The target was a helix-turn-helix domain-containing protein from Streptococcus.

Target sequence: MQDNYTTKGKHLTIDSRRLIERWKKGKSNREIASLLGKDPQTIYTEIKRGTVRKCLGKGRFKEVYSADYAQQSYENNRKRSVKKSRL

Starting antibody Fv, with VH and VL each numbered sequentially: VH: QVQLVQSGAEVKKPGASVKVSCKASGYTFTEYSIHWVRQAPGQGLEWMGNILPFNGNTNYAEKFKNRVTMTRDTSISTAYMELSRLRSDDTAVYYCARDSLGSGLAYWGQGTLVTVSS VL: DIVMTQSPLSLPVTPGEPASISCRSSQNLLDDEGISFLEWYLQKPGQSPQLLIYKASNRASGVPDRFSGSGSGTDFTLKISRVEAEDVGVYYCFQRYGTVRTFGQGTKVEIK

This is the structural model for those sequences.
């Protein structure tokens, strides 16, 4: 499921999420979407899914995109979505 | 150290094609887009398009869309720009440039002069 | 395509004095995250272009602090607080808001 990175792919792969993780340090969601050939809303939703609050020490925090967290959150939401469809 | 080294100058006749190479070193080639920019003699800079080597996705300026092809070979960390059906007004220096994490084209090749004359 | 219009196109300067270059875009370059997708480049005689400013106001690594960028949306300015002889060349604004990027026409800065 997560291995489809082609132009026909419906889902972001872990490799694509690792690129997002690196690019988000300096690129906008719009530029990331253009690079990956995705709709901007898809990237916006992905960034929301994968953003975590990281402790920098001494009470400082910053929000960062984590590819591993995003991948796990995506997989968890698919499990939850399948269960809801039976209701 | 990031370097972009381009192929040498070319002389072409109208109607021919040219393929300029851009060999990258000093970074992970697949992770940064490569842009192509040209400059006719005495003129300004003109953006032609870009490619992301990771997946081969391209964006082309409308002016060039029907004549330009941008490709890459990830095994040798090299990007290519091919311009077909050359005309005299395609005479220019052609640059490759790499994107940066902070945004912006921070690294440029040395340029490749392409002369189109009858 | 987004049209980028620079003014002036030719700017003779005296060393030690300030210089200012204007760039206007045909479309708003500001995104939902508050980023203006505007860059400035300098091409010195016989050289490849070099990045000066990104995101409208951020100096690239190694760029002297006499260079500053300002503006947002559609109107942008590059300022040189005290022009030095090595600052001669052609200055370009460049937008990357669109999928298709575009340069301004260039402003030639030269010592008068």

Every structure and every effect on binding described here was predicted by computation rather than measured.

## Mutant 1: VH Gly102 and Gly104

Changing VH glycine 102 and glycine 104 to alanine gave a large predicted gain. Both lay in CDR-H3, where, before and after, residue 102 only grazed target Gly26 and residue 104 made no lasting contact. The new contacts arose in CDR-H2: VH Phe54 reached target Ser16, and VH Asn57 and Asn59 hydrogen-bonded to the backbone of target Ser34. VL Glu33, meanwhile, lost its hydrogen bonds to target Asn29.

Alanine restricts the backbone more than glycine does, so a firmer loop may have seated the Fv differently. The pair was carried forward as the parent, the design on which further changes were made.

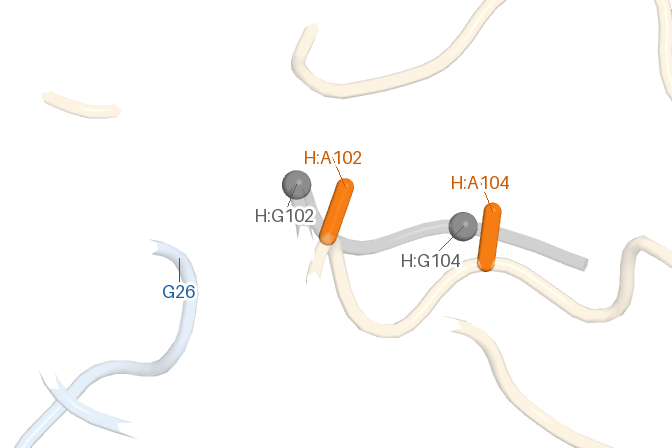
VH glycines 102 and 104 to alanine near target Gly26, with old side chains gray, new ones orange and target residues blue. Each close-up shows one of several predicted models, with close polar atoms joined by dashes; only those that persist from model to model count as bonds in the text.

## Mutant 2: VH Asp99

With VH aspartate 99 changed to asparagine, computed binding went down. This CDR-H3 aspartate had formed a salt bridge with target Lys27, whereas the similarly sized but neutral amide scarcely reached it. VL Lys55 also lost its hydrogen bond to the backbone of target Gly26. The salt bridge was apparently worth more than relief from the like charge of nearby target Glu31. The parent was kept.

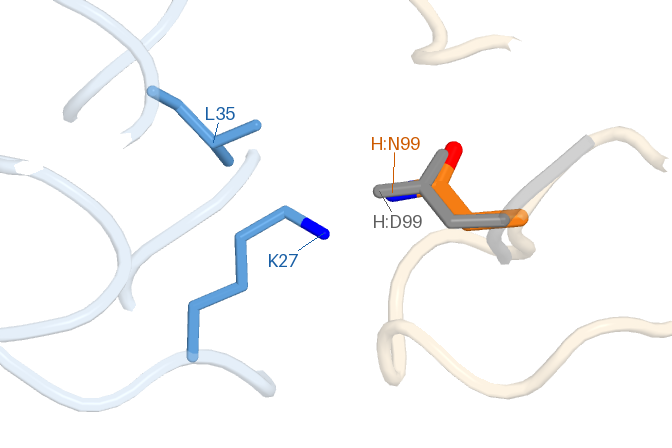
VH aspartate 99 to asparagine, with target Lys27 and Leu35.

## Mutant 3: VH Asn55 and VL Thr99

VH asparagine 55 to lysine, together with VL threonine 99 to serine, ranked far worse than the parent. Asn55 had rested against target Tyr5 and hydrogen-bonded to the backbone of target Leu36, while Thr99, in CDR-L3, had brushed target Ser34. The mutant yielded no reliable model of the complex. A long, charged lysine may have been a poor substitute for the compact amide, but the two changes could not be separated.

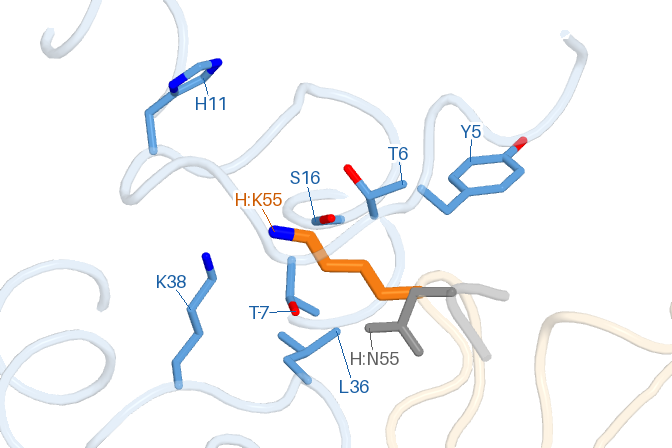
VH asparagine 55 to lysine, laid onto the parent's pose, with target residues including Tyr5, Ser16 and Leu36.

## Mutant 4: VH Leu52 and Ala102

A large predicted loss followed when VH leucine 52 became asparagine and VH alanine 102 reverted to glycine. In the parent, Leu52 lay against target Trp23 and Leu35, and Ala102 skimmed target Gly26. The mutant could not be placed with confidence. A polar amide on a hydrophobic patch, a looser CDR-H3, or both could have been responsible.

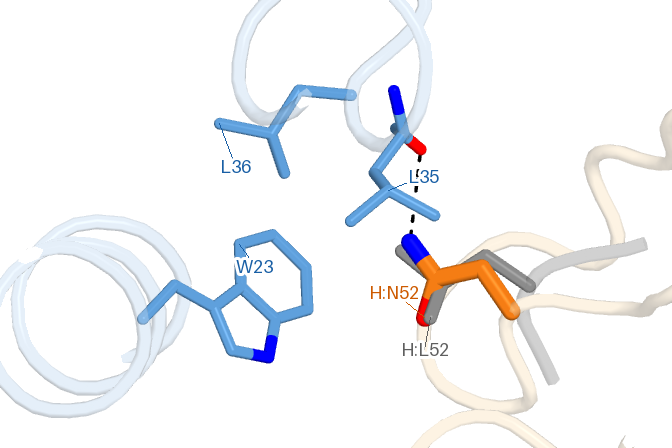
VH leucine 52 to asparagine, with target Trp23, Leu35 and Leu36.

## Mutant 5: VH Phe54 and Asp99

Computed binding fell steeply with VH phenylalanine 54 to leucine and VH aspartate 99 to methionine. The ring had covered target Tyr5, Asp15, Ser16 and Leu19, but leucine retained only Asp15 and Leu19. Methionine nestled against target Trp23, Lys27 and Leu35 at the expense of the salt bridge, and VH Glu31 lost its backbone hydrogen bond to target Trp23. The added nonpolar contact evidently did not cover these combined losses.

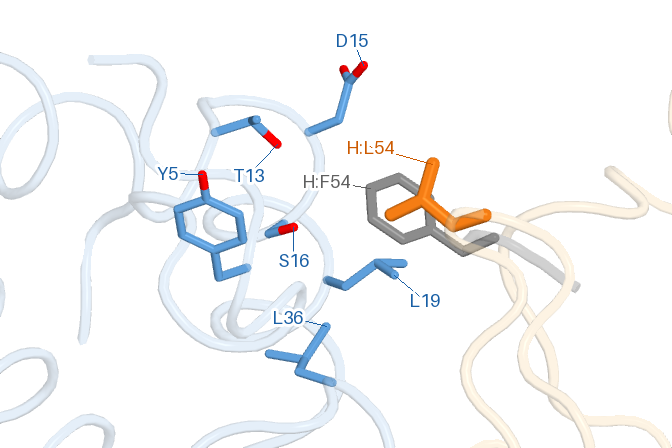
VH phenylalanine 54 to leucine, with target residues including Tyr5, Asp15, Ser16 and Leu19.

## Mutant 6: VH Ala102 and VL Asp31

The mutant carrying VH alanine 102 to glutamine and VL aspartate 31 to glutamate was predicted to bind more tightly. Gln102 made only glancing contact with target Lys25 and Gly26. In CDR-L1, where aspartate had just grazed target Ser28, the longer glutamate lay against Ser28 and formed a salt bridge with target Arg30. VL Tyr97 gained a hydrogen bond to the same arginine, although VH Ser103 lost one to target Lys27. Either change might have supplied the benefit, and both entered the new parent.

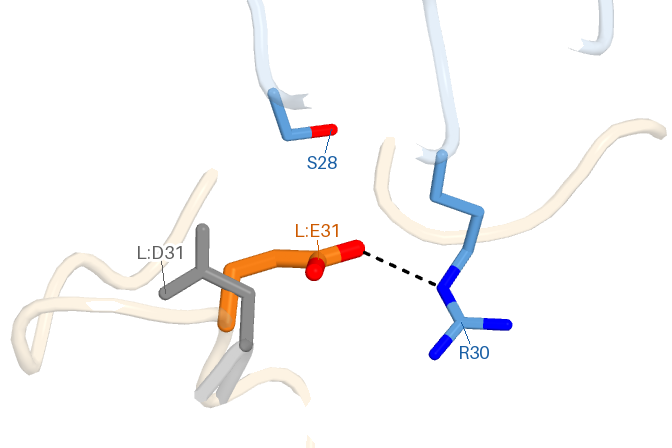
VL aspartate 31 to glutamate, with target Ser28 and Arg30.

## Mutant 7: VH Asn55 and VL Arg96

Pairing VH asparagine 55 to glycine with VL arginine 96 to methionine sent computed binding sharply down. Asn55 had supplied a hydrogen bond to the backbone of target Leu36, and Arg96 a salt bridge to target Glu31, despite lying near the positive target Lys27. Neither new side chain could provide the same interaction, and no dependable pose emerged. Each removal was a plausible cause.

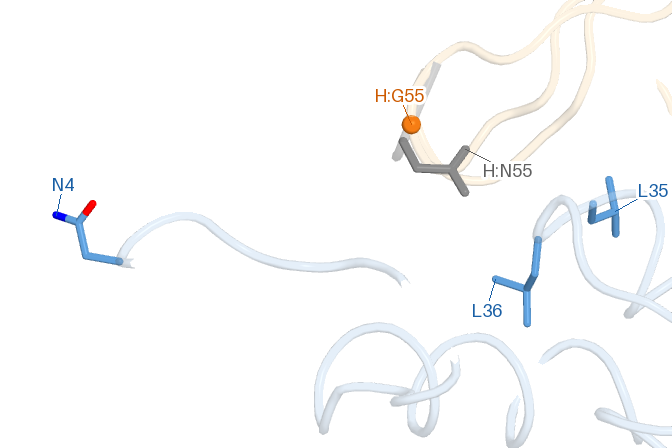
VH asparagine 55 to glycine, with target Asn4, Leu35 and Leu36.

## Mutant 8: VL Glu31

VL glutamate 31 to serine ranked about level with the parent. Serine gave up the salt bridge to target Arg30 and kept only a light touch on target Ser28. That bridge therefore seemed to add little, perhaps because water competed well for the charges. This hinted that Gln102 had mattered in mutant 6, though it was never tested alone. Glutamate stayed.

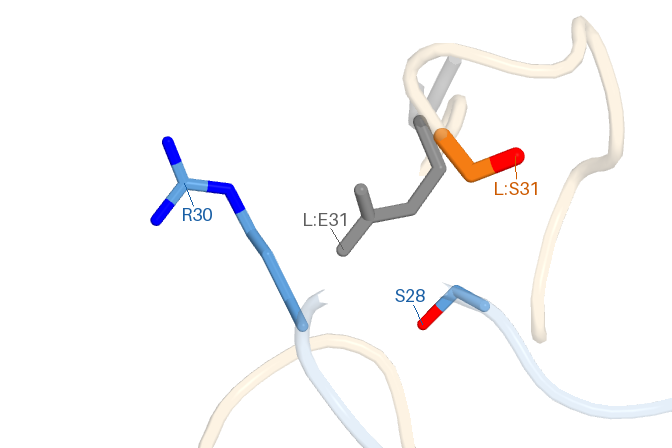
VL glutamate 31 to serine, with target Ser28 and Arg30.

## Mutant 9: VH Ser103 and VL Glu31

Changing VH serine 103 to glycine and VL glutamate 31 back to aspartate left computed binding essentially unchanged. Ser103 had no stable contact in this parent, and glycine merely skirted target Lys27 and Glu31. The shorter aspartate lost the bridge to target Arg30, which again appeared dispensable. Neither change was adopted.

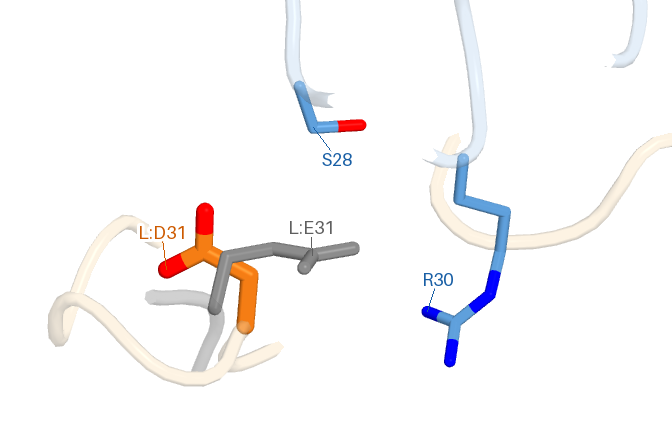
VL glutamate 31 to aspartate, with target Ser28 and Arg30.

## Mutant 10: VL Arg101

VL arginine 101 to tyrosine produced a predicted gain. This CDR-L3 arginine had formed a salt bridge with target Glu31, which the tyrosine hardly contacted, so the contacts alone did not explain the result. Since VL Arg96 already paired with that glutamate, a second arginine may have added more crowding of positive charge than attraction. The mutant became the parent.

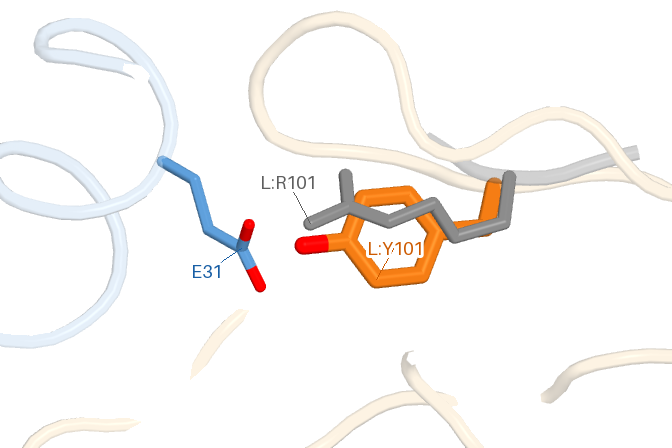
VL arginine 101 to tyrosine, with target Glu31.

## Mutant 11: VH Leu52 and VL Phe37

With VH leucine 52 to tryptophan and VL phenylalanine 37 to threonine, the Fv was predicted to bind far more weakly. Tryptophan kept leucine's contacts with target Trp23, Leu35 and Leu36 and added Leu19. However, VH Glu31 lost its contact with that same Leu19, its salt bridge to target Arg22 and its backbone hydrogen bond to Trp23. Threonine also abandoned the phenylalanine's contact with target Ser28. The bulky indole may have displaced CDR-H1, though the VL change could have shared the cost.

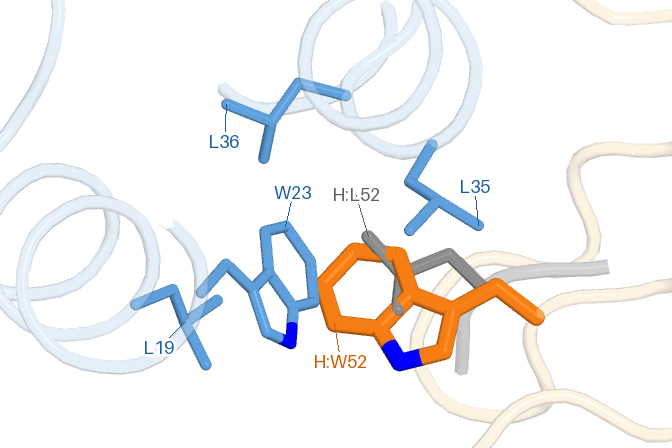
VH leucine 52 to tryptophan, with target Leu19, Trp23, Leu35 and Leu36.

## Mutant 12: VH Ser33

On its own, VH serine 33 to tryptophan brought a large predicted loss. The small CDR-H1 serine had made only slight contact with target Leu35, and with tryptophan no trustworthy complex was modelled. There was probably too little room for an indole: a light contact need not mean an empty pocket.

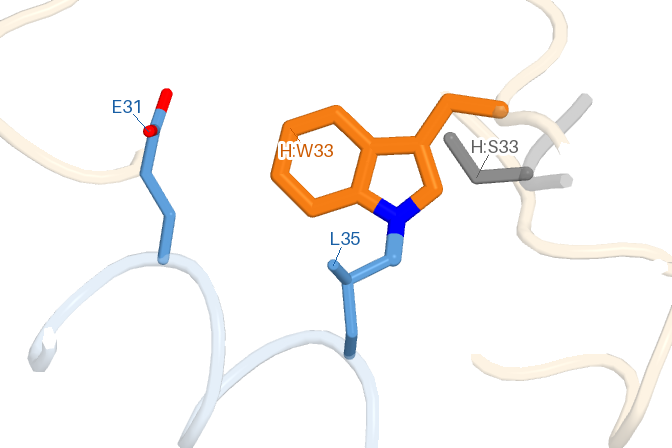
VH serine 33 to tryptophan, with target Glu31 and Leu35.

## Mutant 13: VH Phe54 and VL Tyr101

Combining VH phenylalanine 54 to leucine with a return of VL tyrosine 101 to arginine ranked worse than the parent. Leucine held target Leu19 but let go of Asp15 and Ser16, and neighboring VH Leu52 and Asn55 lost their contacts with target Leu36. Arginine regained its bridge to target Glu31. Because arginine had already ranked below tyrosine here, the loss could not be pinned on the leucine.

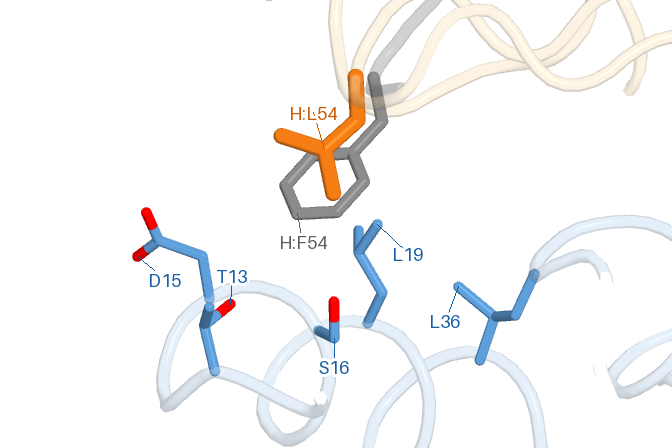
VH phenylalanine 54 to leucine, with target Thr13, Asp15, Ser16, Leu19 and Leu36.

## Mutant 14: VH Phe54 and Asp99

VH phenylalanine 54 to leucine, this time with VH aspartate 99 to isoleucine, lowered computed binding greatly. The changes removed both the ring lying across target Asp15, Ser16 and Leu19 and the charge that paired with target Lys27. The mutant's placement was too uncertain to interpret, but the outcome echoed mutant 5, suggesting that aliphatic side chains could not fill both roles.

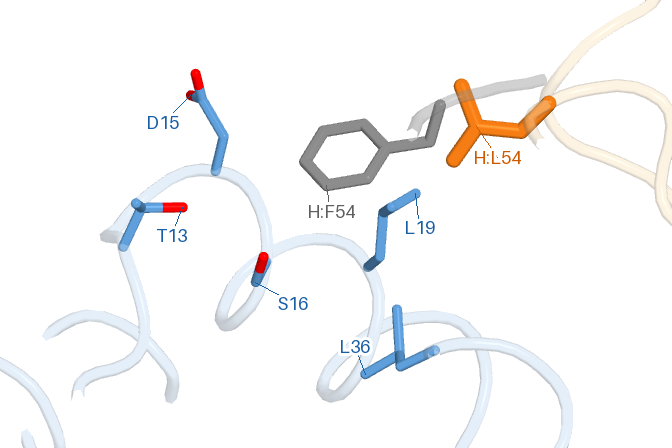
VH phenylalanine 54 to leucine, beside target residues including Asp15, Ser16 and Leu19.

## Mutant 15: VL Gly98 and Thr99

Neither a predicted gain nor a loss came from VL glycine 98 to aspartate with VL threonine 99 to leucine. Aspartate settled against target Arg30 more fully than glycine had, though without a salt bridge, while leucine had less contact with target Ser34 than threonine. VL Tyr97 gained a backbone hydrogen bond to Arg30, but VH Glu31 and Asn59 each lost a hydrogen bond to the target. These differences may have cancelled, and the parent was retained.

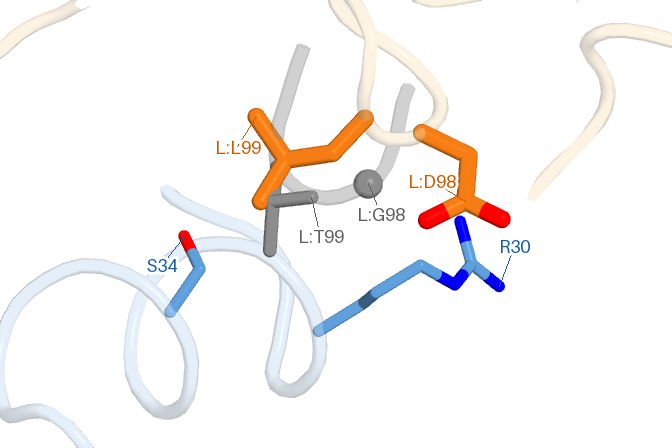
VL glycine 98 to aspartate and threonine 99 to leucine, with target Arg30 and Ser34.

## Mutant 16: VH Asp99 and VL Lys55

The mutant with VH aspartate 99 to tyrosine and VL lysine 55 to asparagine ranked much worse. The original residues had held adjacent positions in a target loop, Asp99 by its salt bridge to Lys27 and Lys55, from CDR-L2, by a hydrogen bond to the Gly26 backbone. No credible pose was found. Losing the aspartate's charge probably contributed, as in mutant 2, but the tyrosine's bulk and the asparagine's shorter reach may also have counted.

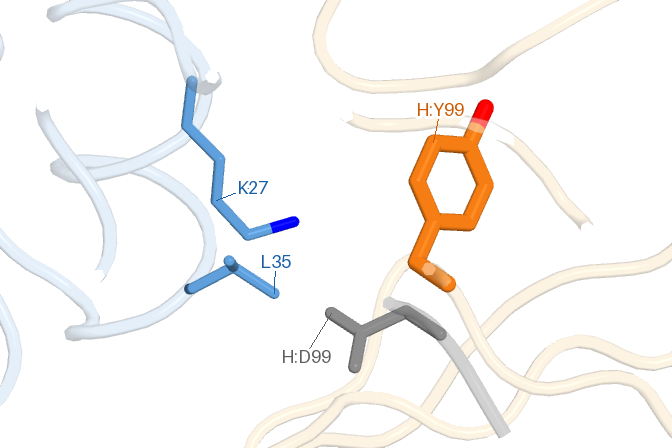
VH aspartate 99 to tyrosine, with target Lys27 and Leu35.

## Mutant 17: VH Leu52 and Asn57

Changing VH leucine 52 to asparagine and VH asparagine 57 to aspartate caused a large predicted loss. Leu52 had lain against target Trp23, Leu35 and Leu36, while Asn57 hydrogen-bonded to the backbones of target Ser34 and Leu35 and contacted Leu36 and Gly37. The mutant's pose remained unresolved. Aspartate lacks the amide donor that suits backbone carbonyls at a helix end, and asparagine is a poor match for a hydrophobic patch, so either change could have done harm.

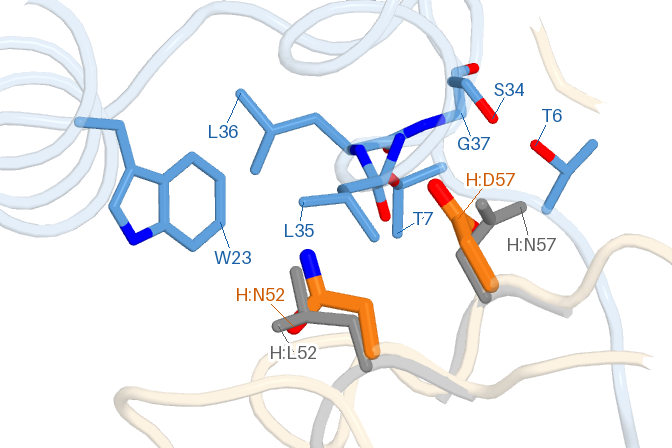
VH asparagine 57 to aspartate and leucine 52 to asparagine, laid onto the parent's pose, with target residues including Trp23, Ser34, Leu35 and Leu36.

## The final design and the target's preferences

Mutant 10 was the best overall and ranked far better than the starting Fv, with a confidently modelled interface. It differed from the start by VH Gln102 and Ala104 and by VL Glu31 and Tyr101.

Final sequence: VH: QVQLVQSGAEVKKPGASVKVSCKASGYTFTEYSIHWVRQAPGQGLEWMGNILPFNGNTNYAEKFKNRVTMTRDTSISTAYMELSRLRSDDTAVYYCARDSLQSALAYWGQGTLVTVSS VL: DIVMTQSPLSLPVTPGEPASISCRSSQNLLEDEGISFLEWYLQKPGQSPQLLIYKASNRASGVPDRFSGSGSGTDFTLKISRVEAEDVGVYYCFQRYGTVYTFGQGTKVEIK

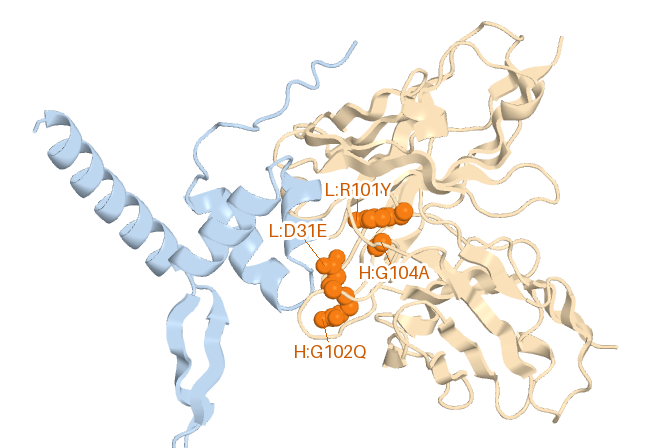
The final complex, with the target pale blue, the Fv pale orange and side chains that differ from the start as orange spheres.

The predictions favored an acid at VH 99 facing target Lys27, and a small residue at VH 33 beside target Leu35. Single changes supported both, as well as tyrosine over arginine at VL 101. They also favored a CDR-H3 with its glycines at 102 and 104 replaced.

On the less direct evidence of paired changes, they favored a mid-sized hydrophobic residue at VH 52 against target Trp23, Leu35 and Leu36, an aromatic ring at VH 54 over target Asp15, Ser16 and Leu19, and amides at VH 55 and 57 for the target backbone from Ser34 to Leu36. The modelled interface also rested on VH Glu31 pairing with target Arg22, VL Arg96 with target Glu31, VL Lys55 with the target Gly26 backbone, and VL Phe37 and Tyr97 with target Ser28 and Arg30, respectively.

VL 31 was tolerant, as VL 98, VL 99 and VH 103 appeared to be. The predictions argued against removing the charge at VH 99, forcing bulk in beside target Leu35, making the hydrophobic contacts polar, or assuming that every added salt bridge would help.